Mutating a Minibinder Against a DUF6265 Domain-Containing Protein

The target was a DUF6265 domain-containing protein from Sphingomonadales, and the sequence used here may be only one domain of it. The binder was a minibinder of 76 residues. Residues are written as a one-letter code and a number, so K75 is the lysine at position 75, and each is identified as belonging to the target or the binder.

Target sequence: MGKLAWLAGLALLAATPLAAQETRMAADGAPAPAATIAEAAWLIGSWSGSGIGGAEAHESWLAPSGDTMVGVFVQETAAGGIMFSEHMYLMEQDGSLVVKLKHFNPDLTGWEEKDGMITFRLIAAEPCALYFNALTYRCDGEGGMVVAVRMKSAKPEPQELVFRFRKTGR

Starting binder sequence: MSRRRRERRRERLREIEELAKELARELKEGKSEDEVRERLKDEGVELLNVMRLFDSNTYVFELRDDGEAVTIIVKL

Structure prediction before any mutation:
């Protein structure tokens, strides 16, 4: 008599890495699409959700000052303190949009040099989605947002950090 | 969790953070991910993933230590 037991294991845990890429990368020399700050108005307000390591994350965007929206981002540690924060500009440039940001430690010392920053240029805009080179903002159902950033890795598959938010304070 | 157990856990996490900082420098200098995995394994830490923010010296280590997921960010 042979063994009859087989384990109908719950293999659902491996199905979530869809290789689905939230981020897009610009083709060399591709022109930026025409866009105005009005394309980003849906970002205005405060958002909370999960980010790195499943720990809490928070993001807020002010209404435009001229052609620039100022925002902030916080990634928490598992213990609920600050891991790092960002000060961000989403702004019109050369008939399109860019995101510029600087990173800060919990004590507000900066990661970038005084005049240095990280810049992401727009490559596509769709209703309720802004695809910057290596950075995506998109709606995620009513009151939801996904933000994703492309990471560099030795792996052949694209690697991303993904932040899943719900709008707060409404 | 007792006070002494929490103190040991905090010390362990600091040790892992210092190791991750060293390994991030080695990755920047060209050491392979497999070499980094073996170094972590020698210390009883599993490397789940390591990533770098595009165009920066910021590394994200996803680790498992003592059955717990631990995420370490290193800015060089």
């Amino acid at each position: 008599m042979g063994k009859l037991a087989w384990l109908a294991g719950l293999a659902l845990l491996a199905a979530t890495p869809l290789a689905a890429q939230e981020t897009r990368m610009a083709a060399d020399g591709a022109p930026a699409p025409a866009a105005t700050i009005a394309e980003a108005a849906w970002l205005i307000g405060s958002w909370s959700g999960s980010g790195i390591g499943g720990a809490e994350a928070h993001e807020s965007w002010l209404a435009p000052s001229g052609d620039t929206m100022v925002g902030v981002f916080v990634q928490e540690t598992a213990a609920g303190g600050i891991m790092f924060s960002e000060h961000m500009y989403l702004m019109e440039q050369d008939g399109s949009l860019v995101v510029k940001l600087k990173h800060f430690n919990p004590d507000l010392t900066g990661w970038e040099e005084k005049d240095g920053m990280i810049t992401f240029r727009l490559i596509a805009a769709e209703p309720c989605a802004l695809y910057f080179n290596a950075l995506t903002y998109r709606c995620d159902g009513e009151g939801g947002m996904v933000v994703a950033v492309r990471m560099k890795s030795a792996k052949p598959e694209p690697q991303e950090l993904v932040f899943r938010f719900r709008k707060t304070g409404r | 969790m007792s006070r002494r157990r929490r103190e040991r856990r905090r010390e362990r996490l600091r040790e892992i953070e210092e190791l991750a900082k060293e390994l991030a420098r080695e990755l920047k200098e060209g050491k392979s991910e497999d070499e980094v995995r073996e170094r972590l394994k020698d210390e009883g830490v599993e490397l789940l993933n390591v990533m770098r923010l595009f165009d920066s010296n910021t590394y994200v280590f996803e680790l498992r230590d003592d059955g717990e997921a631990v995420t370490i960010i290193v800015k060089l």

Every structure and every outcome below was computed, and nothing has been measured at the bench.

In its modelled complex, the starting binder met the target mostly through three strands and the loop joining the first two, with help from its second helix. On that helix, E33 formed a salt bridge with target K155, while R37 sat near the same lysine with a like charge. On strand 1, N49 hydrogen-bonded to target K155 and Q159, M51 rested against M151 and Q159, and R52 paired backbone to backbone with K152, despite the positive charge on both side chains. In the loop, L53 touched target M151, and F54 touched M25 and K152. Farther along, T58 and K75 lay against target W111, T71 met I52, and I73 met M83 and F84.

Each candidate below carried one or more mutations on the best design so far. A candidate predicted to be better replaced that design; otherwise the design stayed as it was.

Candidate 1. The mutation was K to L at position 75, on strand 3. For this change, the model expected binding to fall, so the starting design remained the best design so far. The original lysine packed against target W111, and the leucine did too. Elsewhere, binder D55 gained a salt bridge with target K152, while F54 lost its contact with M25. With one contact gained and another lost, the contacts don't clearly explain the result.

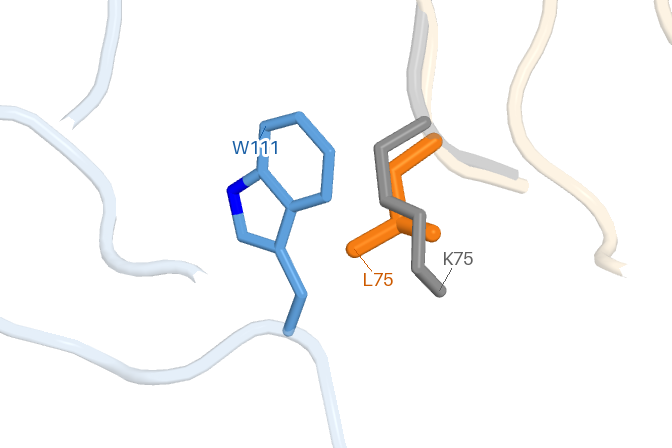
Close-up of K to L at position 75, with the old side chain in gray, the new one in orange and target residue W111 in blue. Only one of the repeated predictions is pictured each time, with dashes for its possible hydrogen bonds; only those that persist from model to model count as bonds in the text.

Candidate 2. The mutation was R to M at position 52, on strand 1. With it in place, the binder plausibly bound the target better, according to the prediction, and this became the best design so far. Arginine had paired with target K152 through the backbone while holding a positive charge near that lysine. Methionine kept both the backbone pairing and the packing on K152. The likely gain was relief from the repulsion between like charges.

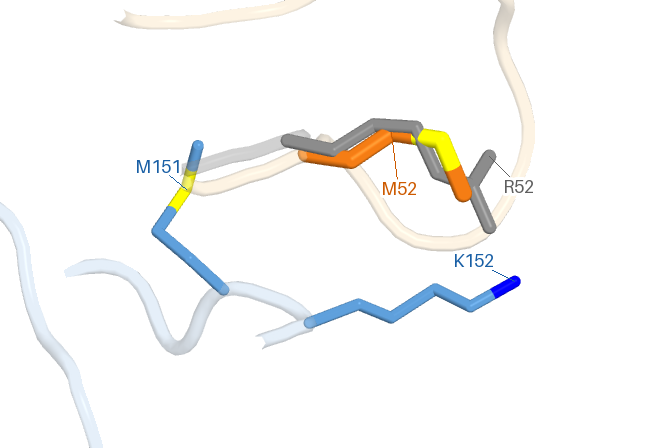
Close-up of R to M at position 52, with target residues M151 and K152.

Candidate 3. Three mutations came together: N to L at position 49, M to Q at position 52 and K to E at position 75. Per the model, the set probably impaired recognition of the target severely, and the best design so far was kept. Before the change, N49 hydrogen-bonded to target K155 and Q159, M52 paired with K152, and K75 packed on W111 and hydrogen-bonded to its backbone. Afterward, the model could not settle on a trustworthy arrangement, so no new contacts can be read. Leucine cannot replace asparagine's side-chain hydrogen bonds, which may have contributed, but the three effects can't be separated.

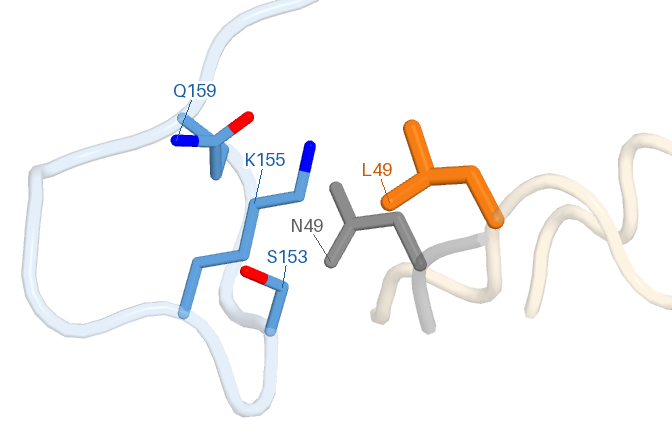
Close-up of N to L at position 49, with target residues S153, K155 and Q159.

Candidate 4. The mutation was V to D at position 50, on strand 1. Binding of the binder to the target, given this change, was predicted to drop, and the best design so far stayed in place. Valine had only grazed target S153, and aspartate did no more, yet the binder shifted on the target. The contacts themselves don't explain the loss. One inference is that this spot tolerates a small greasy side chain better than a charged one.

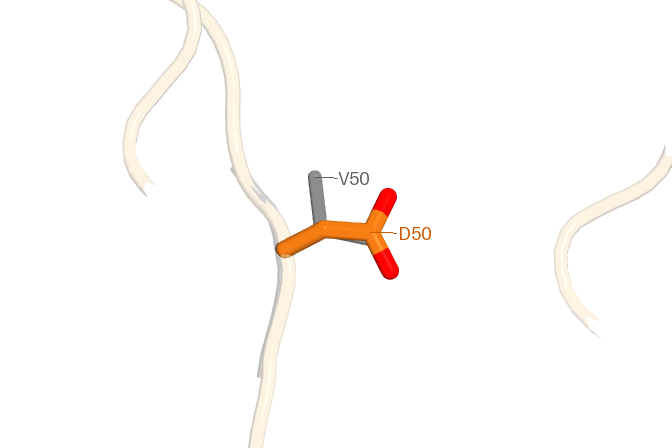
Close-up of V to D at position 50, where no target residue is close enough to be drawn.

Candidate 5. The mutation was L to I at position 53, in the loop after strand 1. This variant, modelled in complex with the target, was seemingly a much weaker binder, and it was not carried forward. Both side chains packed on target M151. However, the binder shifted, and neighboring F54 lost its contacts with R150 and M151. Leucine and isoleucine are equally greasy and similar in size, so their different shapes may have mattered here.

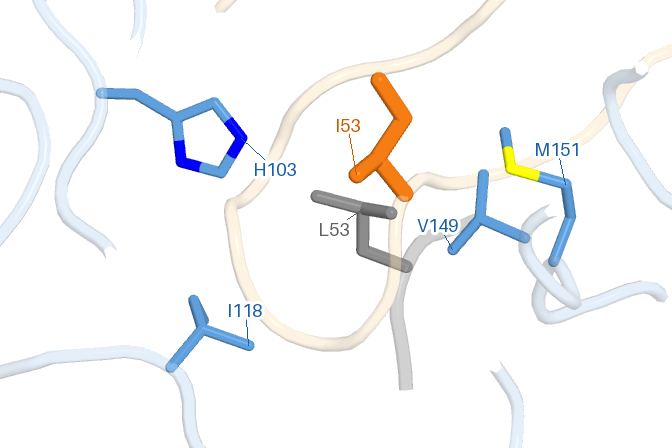
Close-up of L to I at position 53, with target residues H103, I118, V149 and M151.

Candidate 6. The mutation was L to Q at position 48, on strand 1. With it installed, the binder was predicted to prove roughly equivalent, and the best design so far was left unchanged. Leucine had made only marginal contact with target K155, and glutamine did the same. A side chain with so little contact probably has little influence on binding, whether it is greasy or polar.

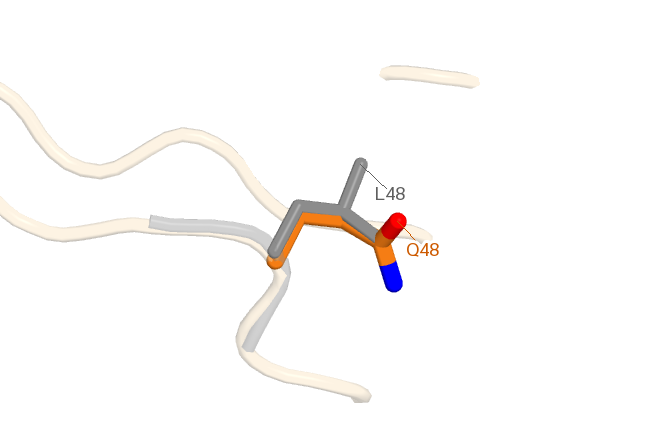
Close-up of L to Q at position 48, where no target residue is close enough to be drawn.

Candidate 7. The mutation was V to M at position 60, on strand 2. For this change, the model expected binding to fall, and the mutation was dropped. Valine had come only marginally near target M151, whereas the longer methionine reached I52 and L161. Binder I73 also gained contact with W111, but F54 lost M151 as the binder shifted. More contacts appeared than vanished, so the contact list doesn't account for the poorer prediction.

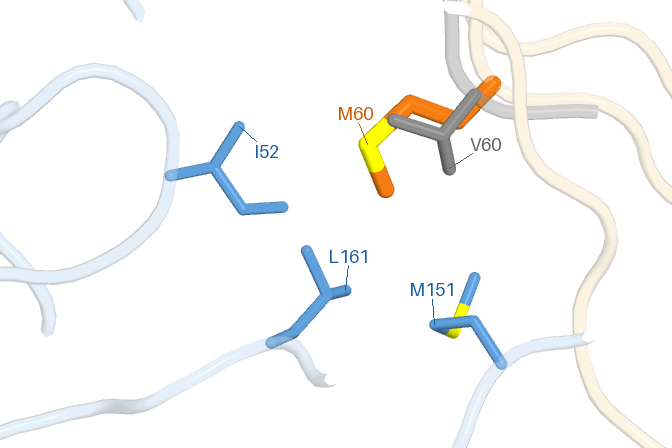
Close-up of V to M at position 60, with target residues I52, M151 and L161.

Candidate 8. The mutation was M to P at position 52, on strand 1. With proline in place, the binder plausibly bound the target worse, by the model's estimate, and methionine was retained. M52 had paired with target K152 through the backbone and packed against it. Proline lost both contacts, made only slight contact with M151, and left the binder in a different placement. Proline is a poor fit for strand pairing, which probably explains much of the loss.

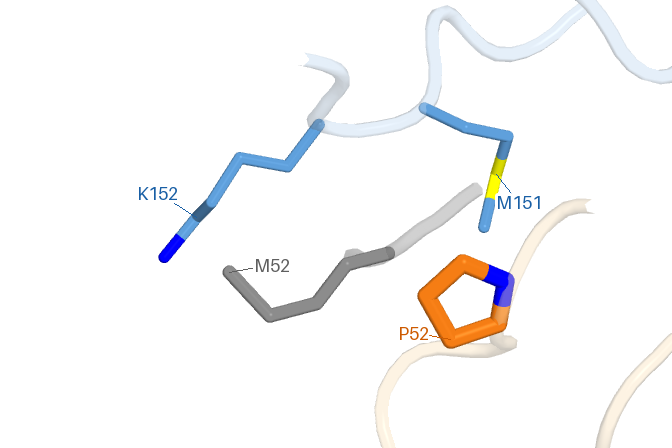
Close-up of M to P at position 52, with target residues M151 and K152.

Candidate 9. Three mutations came together: N to T at position 49, D to M at position 55 and K to N at position 75. Per the model, they probably impaired recognition of the target severely, so none was kept. N49 had hydrogen-bonded to target K155 and Q159, D55 had sat at the margin of I118, and K75 had both packed on W111 and hydrogen-bonded to its backbone. No reliable arrangement emerged for the new side chains. Threonine is shorter than asparagine and may not have reached the same partners, but the set can't show which change mattered.

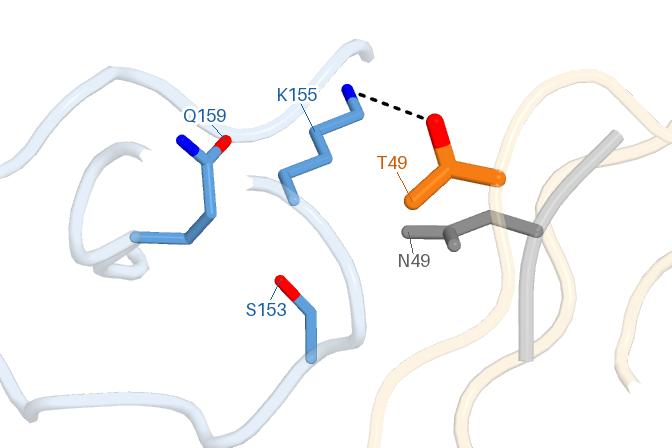
Close-up of N to T at position 49, with target residues S153, K155 and Q159.

Candidate 10. The mutation was F to I at position 54, in the loop. Binding of the binder to the target, given this change, was predicted to rise, and this became the best design so far. Phenylalanine had packed on target M25, R150, M151 and K152. Isoleucine instead packed on F120 and A134, and its backbone hydrogen-bonded to K152. As the binder shifted, I73 gained contact with W111 and K75 gained a salt bridge with E112. The smaller greasy side chain probably fitted this neighborhood better than the bulky aromatic ring.

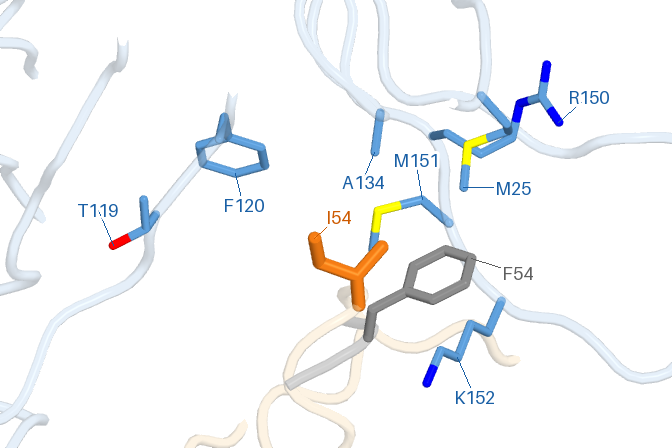
Close-up of F to I at position 54, with target residues M25, T119, F120, A134, R150, M151 and K152.

Candidate 11. Three mutations came together: M to F at position 51, M to E at position 52 and D to N at position 55. This variant, modelled in complex with the target, was seemingly a much weaker binder, and the best design so far stood. F51 kept methionine's contacts with target M151 and L161, and E52 kept the pairing and packing with K152. N55 nearly lost I118. L53 and T58 gained W111, but N49 lost its packing on K155 and its hydrogen bond to Q159, and I54 lost its backbone hydrogen bond to K152. Those losses may explain the drop, though no single mutation can be blamed.

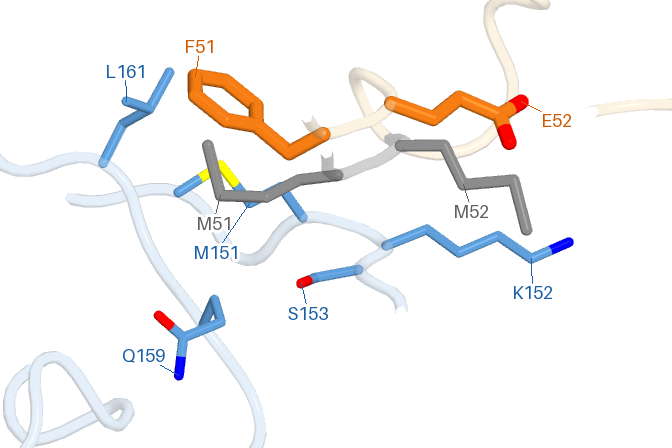
Close-up of M to F at position 51 and M to E at position 52, with target residues M151, K152, S153, Q159 and L161.

Candidate 12. The mutation was I to V at position 54, in the loop. With it installed, the binder was predicted to prove far inferior, and isoleucine was retained. Valine kept the backbone hydrogen bond to target K152 but lost the packing on F120 and A134. Elsewhere, T58 gained W111 and K75 gained a hydrogen bond to that residue's backbone, while K75 lost its salt bridge with E112 and N49 lost its packing on K155. Valine is slightly smaller than isoleucine, and probably too short to fill the same space.

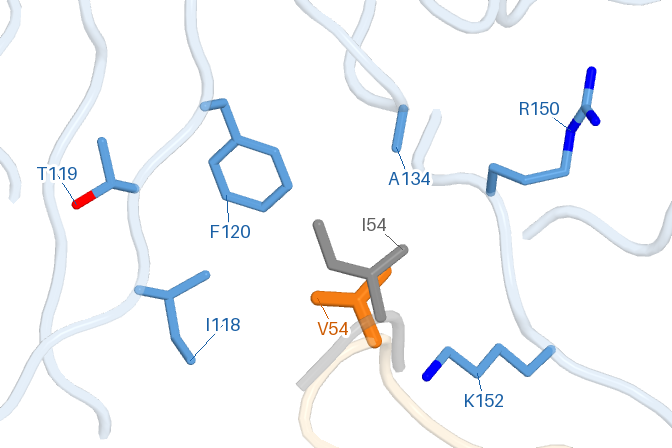
Close-up of I to V at position 54, with target residues I118, T119, F120, A134, R150 and K152.

Candidate 13. Three mutations came together: L to N at position 48, L to Q at position 53 and D to T at position 55. For this set, the model expected binding to fall sharply, and the best design so far was unchanged. N48 stayed at the edge of target K155, as leucine had. Q53 kept M151 but lost I118, and T55 also largely lost I118. The binder shifted, and I54 exchanged F120 and its backbone hydrogen bond for packing on K152. S56 lost a hydrogen bond to K152, while T58 gained W111 and I73 gained I52. Polar glutamine probably suits greasy I118 less well than leucine, but the set doesn't isolate that effect.

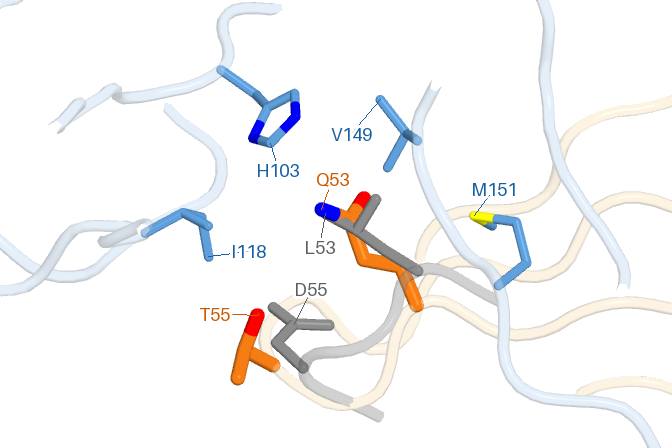
Close-up of L to Q at position 53 and D to T at position 55, with target residues H103, I118, V149 and M151.

Candidate 14. The mutation was I to E at position 54, in the loop. With glutamate in place, the binder plausibly bound the target much worse, again by prediction, and isoleucine stayed. I54 had packed on target F120 and A134 and hydrogen-bonded to K152 through its backbone. Glutamate kept none of these contacts and only packed on K152. A charged side chain was probably a poor substitute for a greasy one beside F120 and A134.

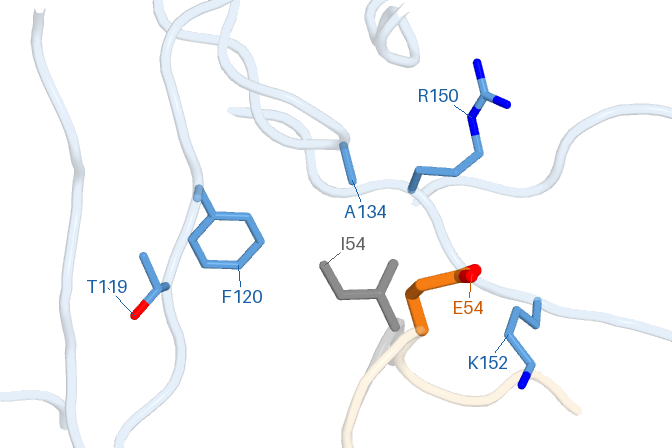
Close-up of I to E at position 54, with target residues T119, F120, A134, R150 and K152.

Candidate 15. Three mutations came together: L to F at position 48, T to N at position 71 and K to R at position 75. Per the model, they probably impaired recognition of the target, and the best design so far was kept. F48 remained at the margin of target K155, and N71 still packed on I52. R75 kept W111 and hydrogen-bonded to its backbone, but gave up lysine's salt bridge with E112. I54 also lost F120. The lost salt bridge and greasy contact may have contributed, but the trio can't be untangled.

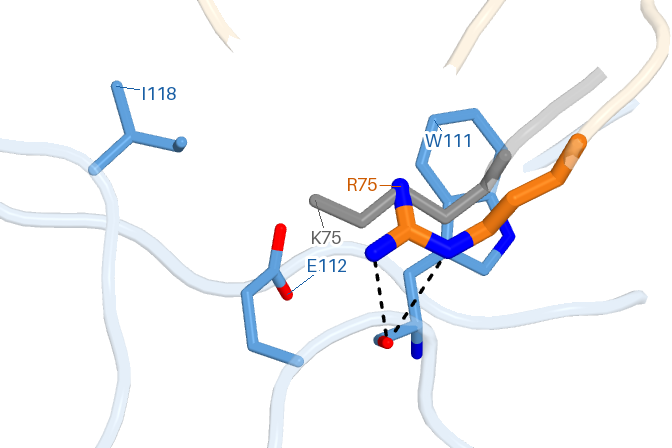
Close-up of K to R at position 75, with target residues W111, E112 and I118.

Candidate 16. Three mutations came together: M to Q at position 52, D to G at position 55 and V to L at position 60. Binding of the binder to the target, given these changes, was predicted to rise, and this became the best design so far. Q52 kept the backbone pairing and packing with target K152. G55 nearly lost I118, while L60 exchanged M151 for I52 and L161. As the binder shifted, E33 formed a salt bridge with K155, R37 came near that lysine, and I54 gained R150 but lost F120 and its backbone hydrogen bond. N49 also lost its packing on K155. The new salt bridge, a pairing of opposite charges, may have helped, but the credit can't be assigned to one mutation.

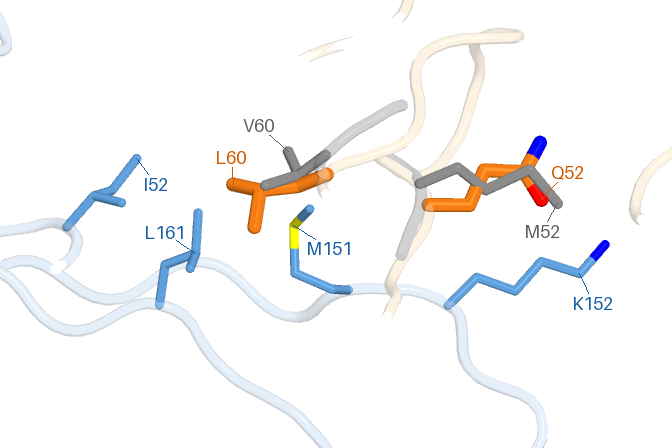
Close-up of M to Q at position 52 and V to L at position 60, with target residues I52, M151, K152 and L161.

Candidate 17. Three mutations came together: M to T at position 51, A to Q at position 69 and T to I at position 71. This variant, modelled in complex with the target, was seemingly a stronger binder, and it became the best design so far. T51 kept methionine's contacts with target M151 and Q159, and I71 kept threonine's contacts with I52 and M83. A69 had made no steady contact, whereas Q69 packed on G53 and hydrogen-bonded to its backbone. That polar contact is a plausible source of the gain, as is the greasier side chain at position 71, but the trio doesn't separate them.

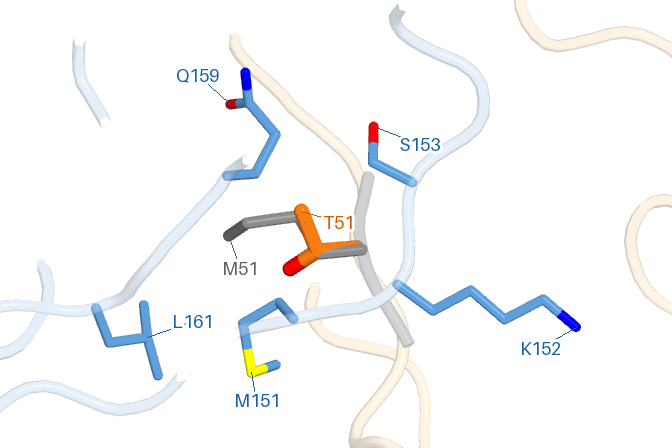
Close-up of M to T at position 51, with target residues M151, K152, S153, Q159 and L161.

The last candidate was the overall best, and its binding was predicted to be far better than that of the starting design. It carried T51, Q52, I54, G55, L60, Q69 and I71.

Final binder sequence: MSRRRRERRRERLREIEELAKELARELKEGKSEDEVRERLKDEGVELLNVTQLIGSNTYLFELRDDGEQVIIIVKL

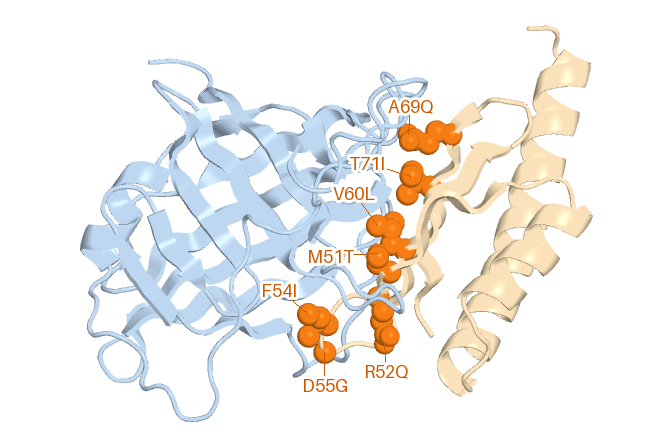
The whole final complex, with the target in pale blue, the binder in pale orange and the side chains that differ from the start shown as orange spheres.

What this target wants, as far as the predictions go, is a binder strand paired with K152, a greasy loop beside it, and a mostly greasy surface facing I52, M83, F84 and W111.

At position 52, the predictions favored an uncharged side chain that preserves the backbone pairing. Replacing arginine with methionine helped on its own, and proline hurt on its own. Glutamine appeared in one losing group and one winning group, so its own effect is uncertain. Near K152, it seems wise to avoid positive charge and proline.

The loop was demanding. Position 54 favored isoleucine: phenylalanine was predicted to be weaker, and valine and glutamate much weaker, each in a single-mutation comparison. Position 53 favored leucine. Isoleucine alone was much worse there, and glutamine appeared only in a losing group. Position 55 is unresolved, because glycine arrived in a winning group and methionine, asparagine and threonine in losing ones.

N49 is worth keeping for its hydrogen bonds to K155 and Q159, although leucine and threonine were tried there only alongside other changes. K75 also looks worth keeping. Leucine alone was worse, while glutamate, asparagine and arginine all came in losing groups. In the final model, K75 packed on W111 and hydrogen-bonded to N105. E33 offers the negative charge that suits K155, though it was never varied.

Greasy side chains seem to suit positions 60 and 71, facing I52, but with caution: methionine at 60 was worse alone, and leucine at 60 and isoleucine at 71 each arrived in a group. Glutamine at 69 and threonine at 51 carry the same doubt. Aspartate at position 50 is best avoided, while position 48 tolerated glutamine and appears to matter little.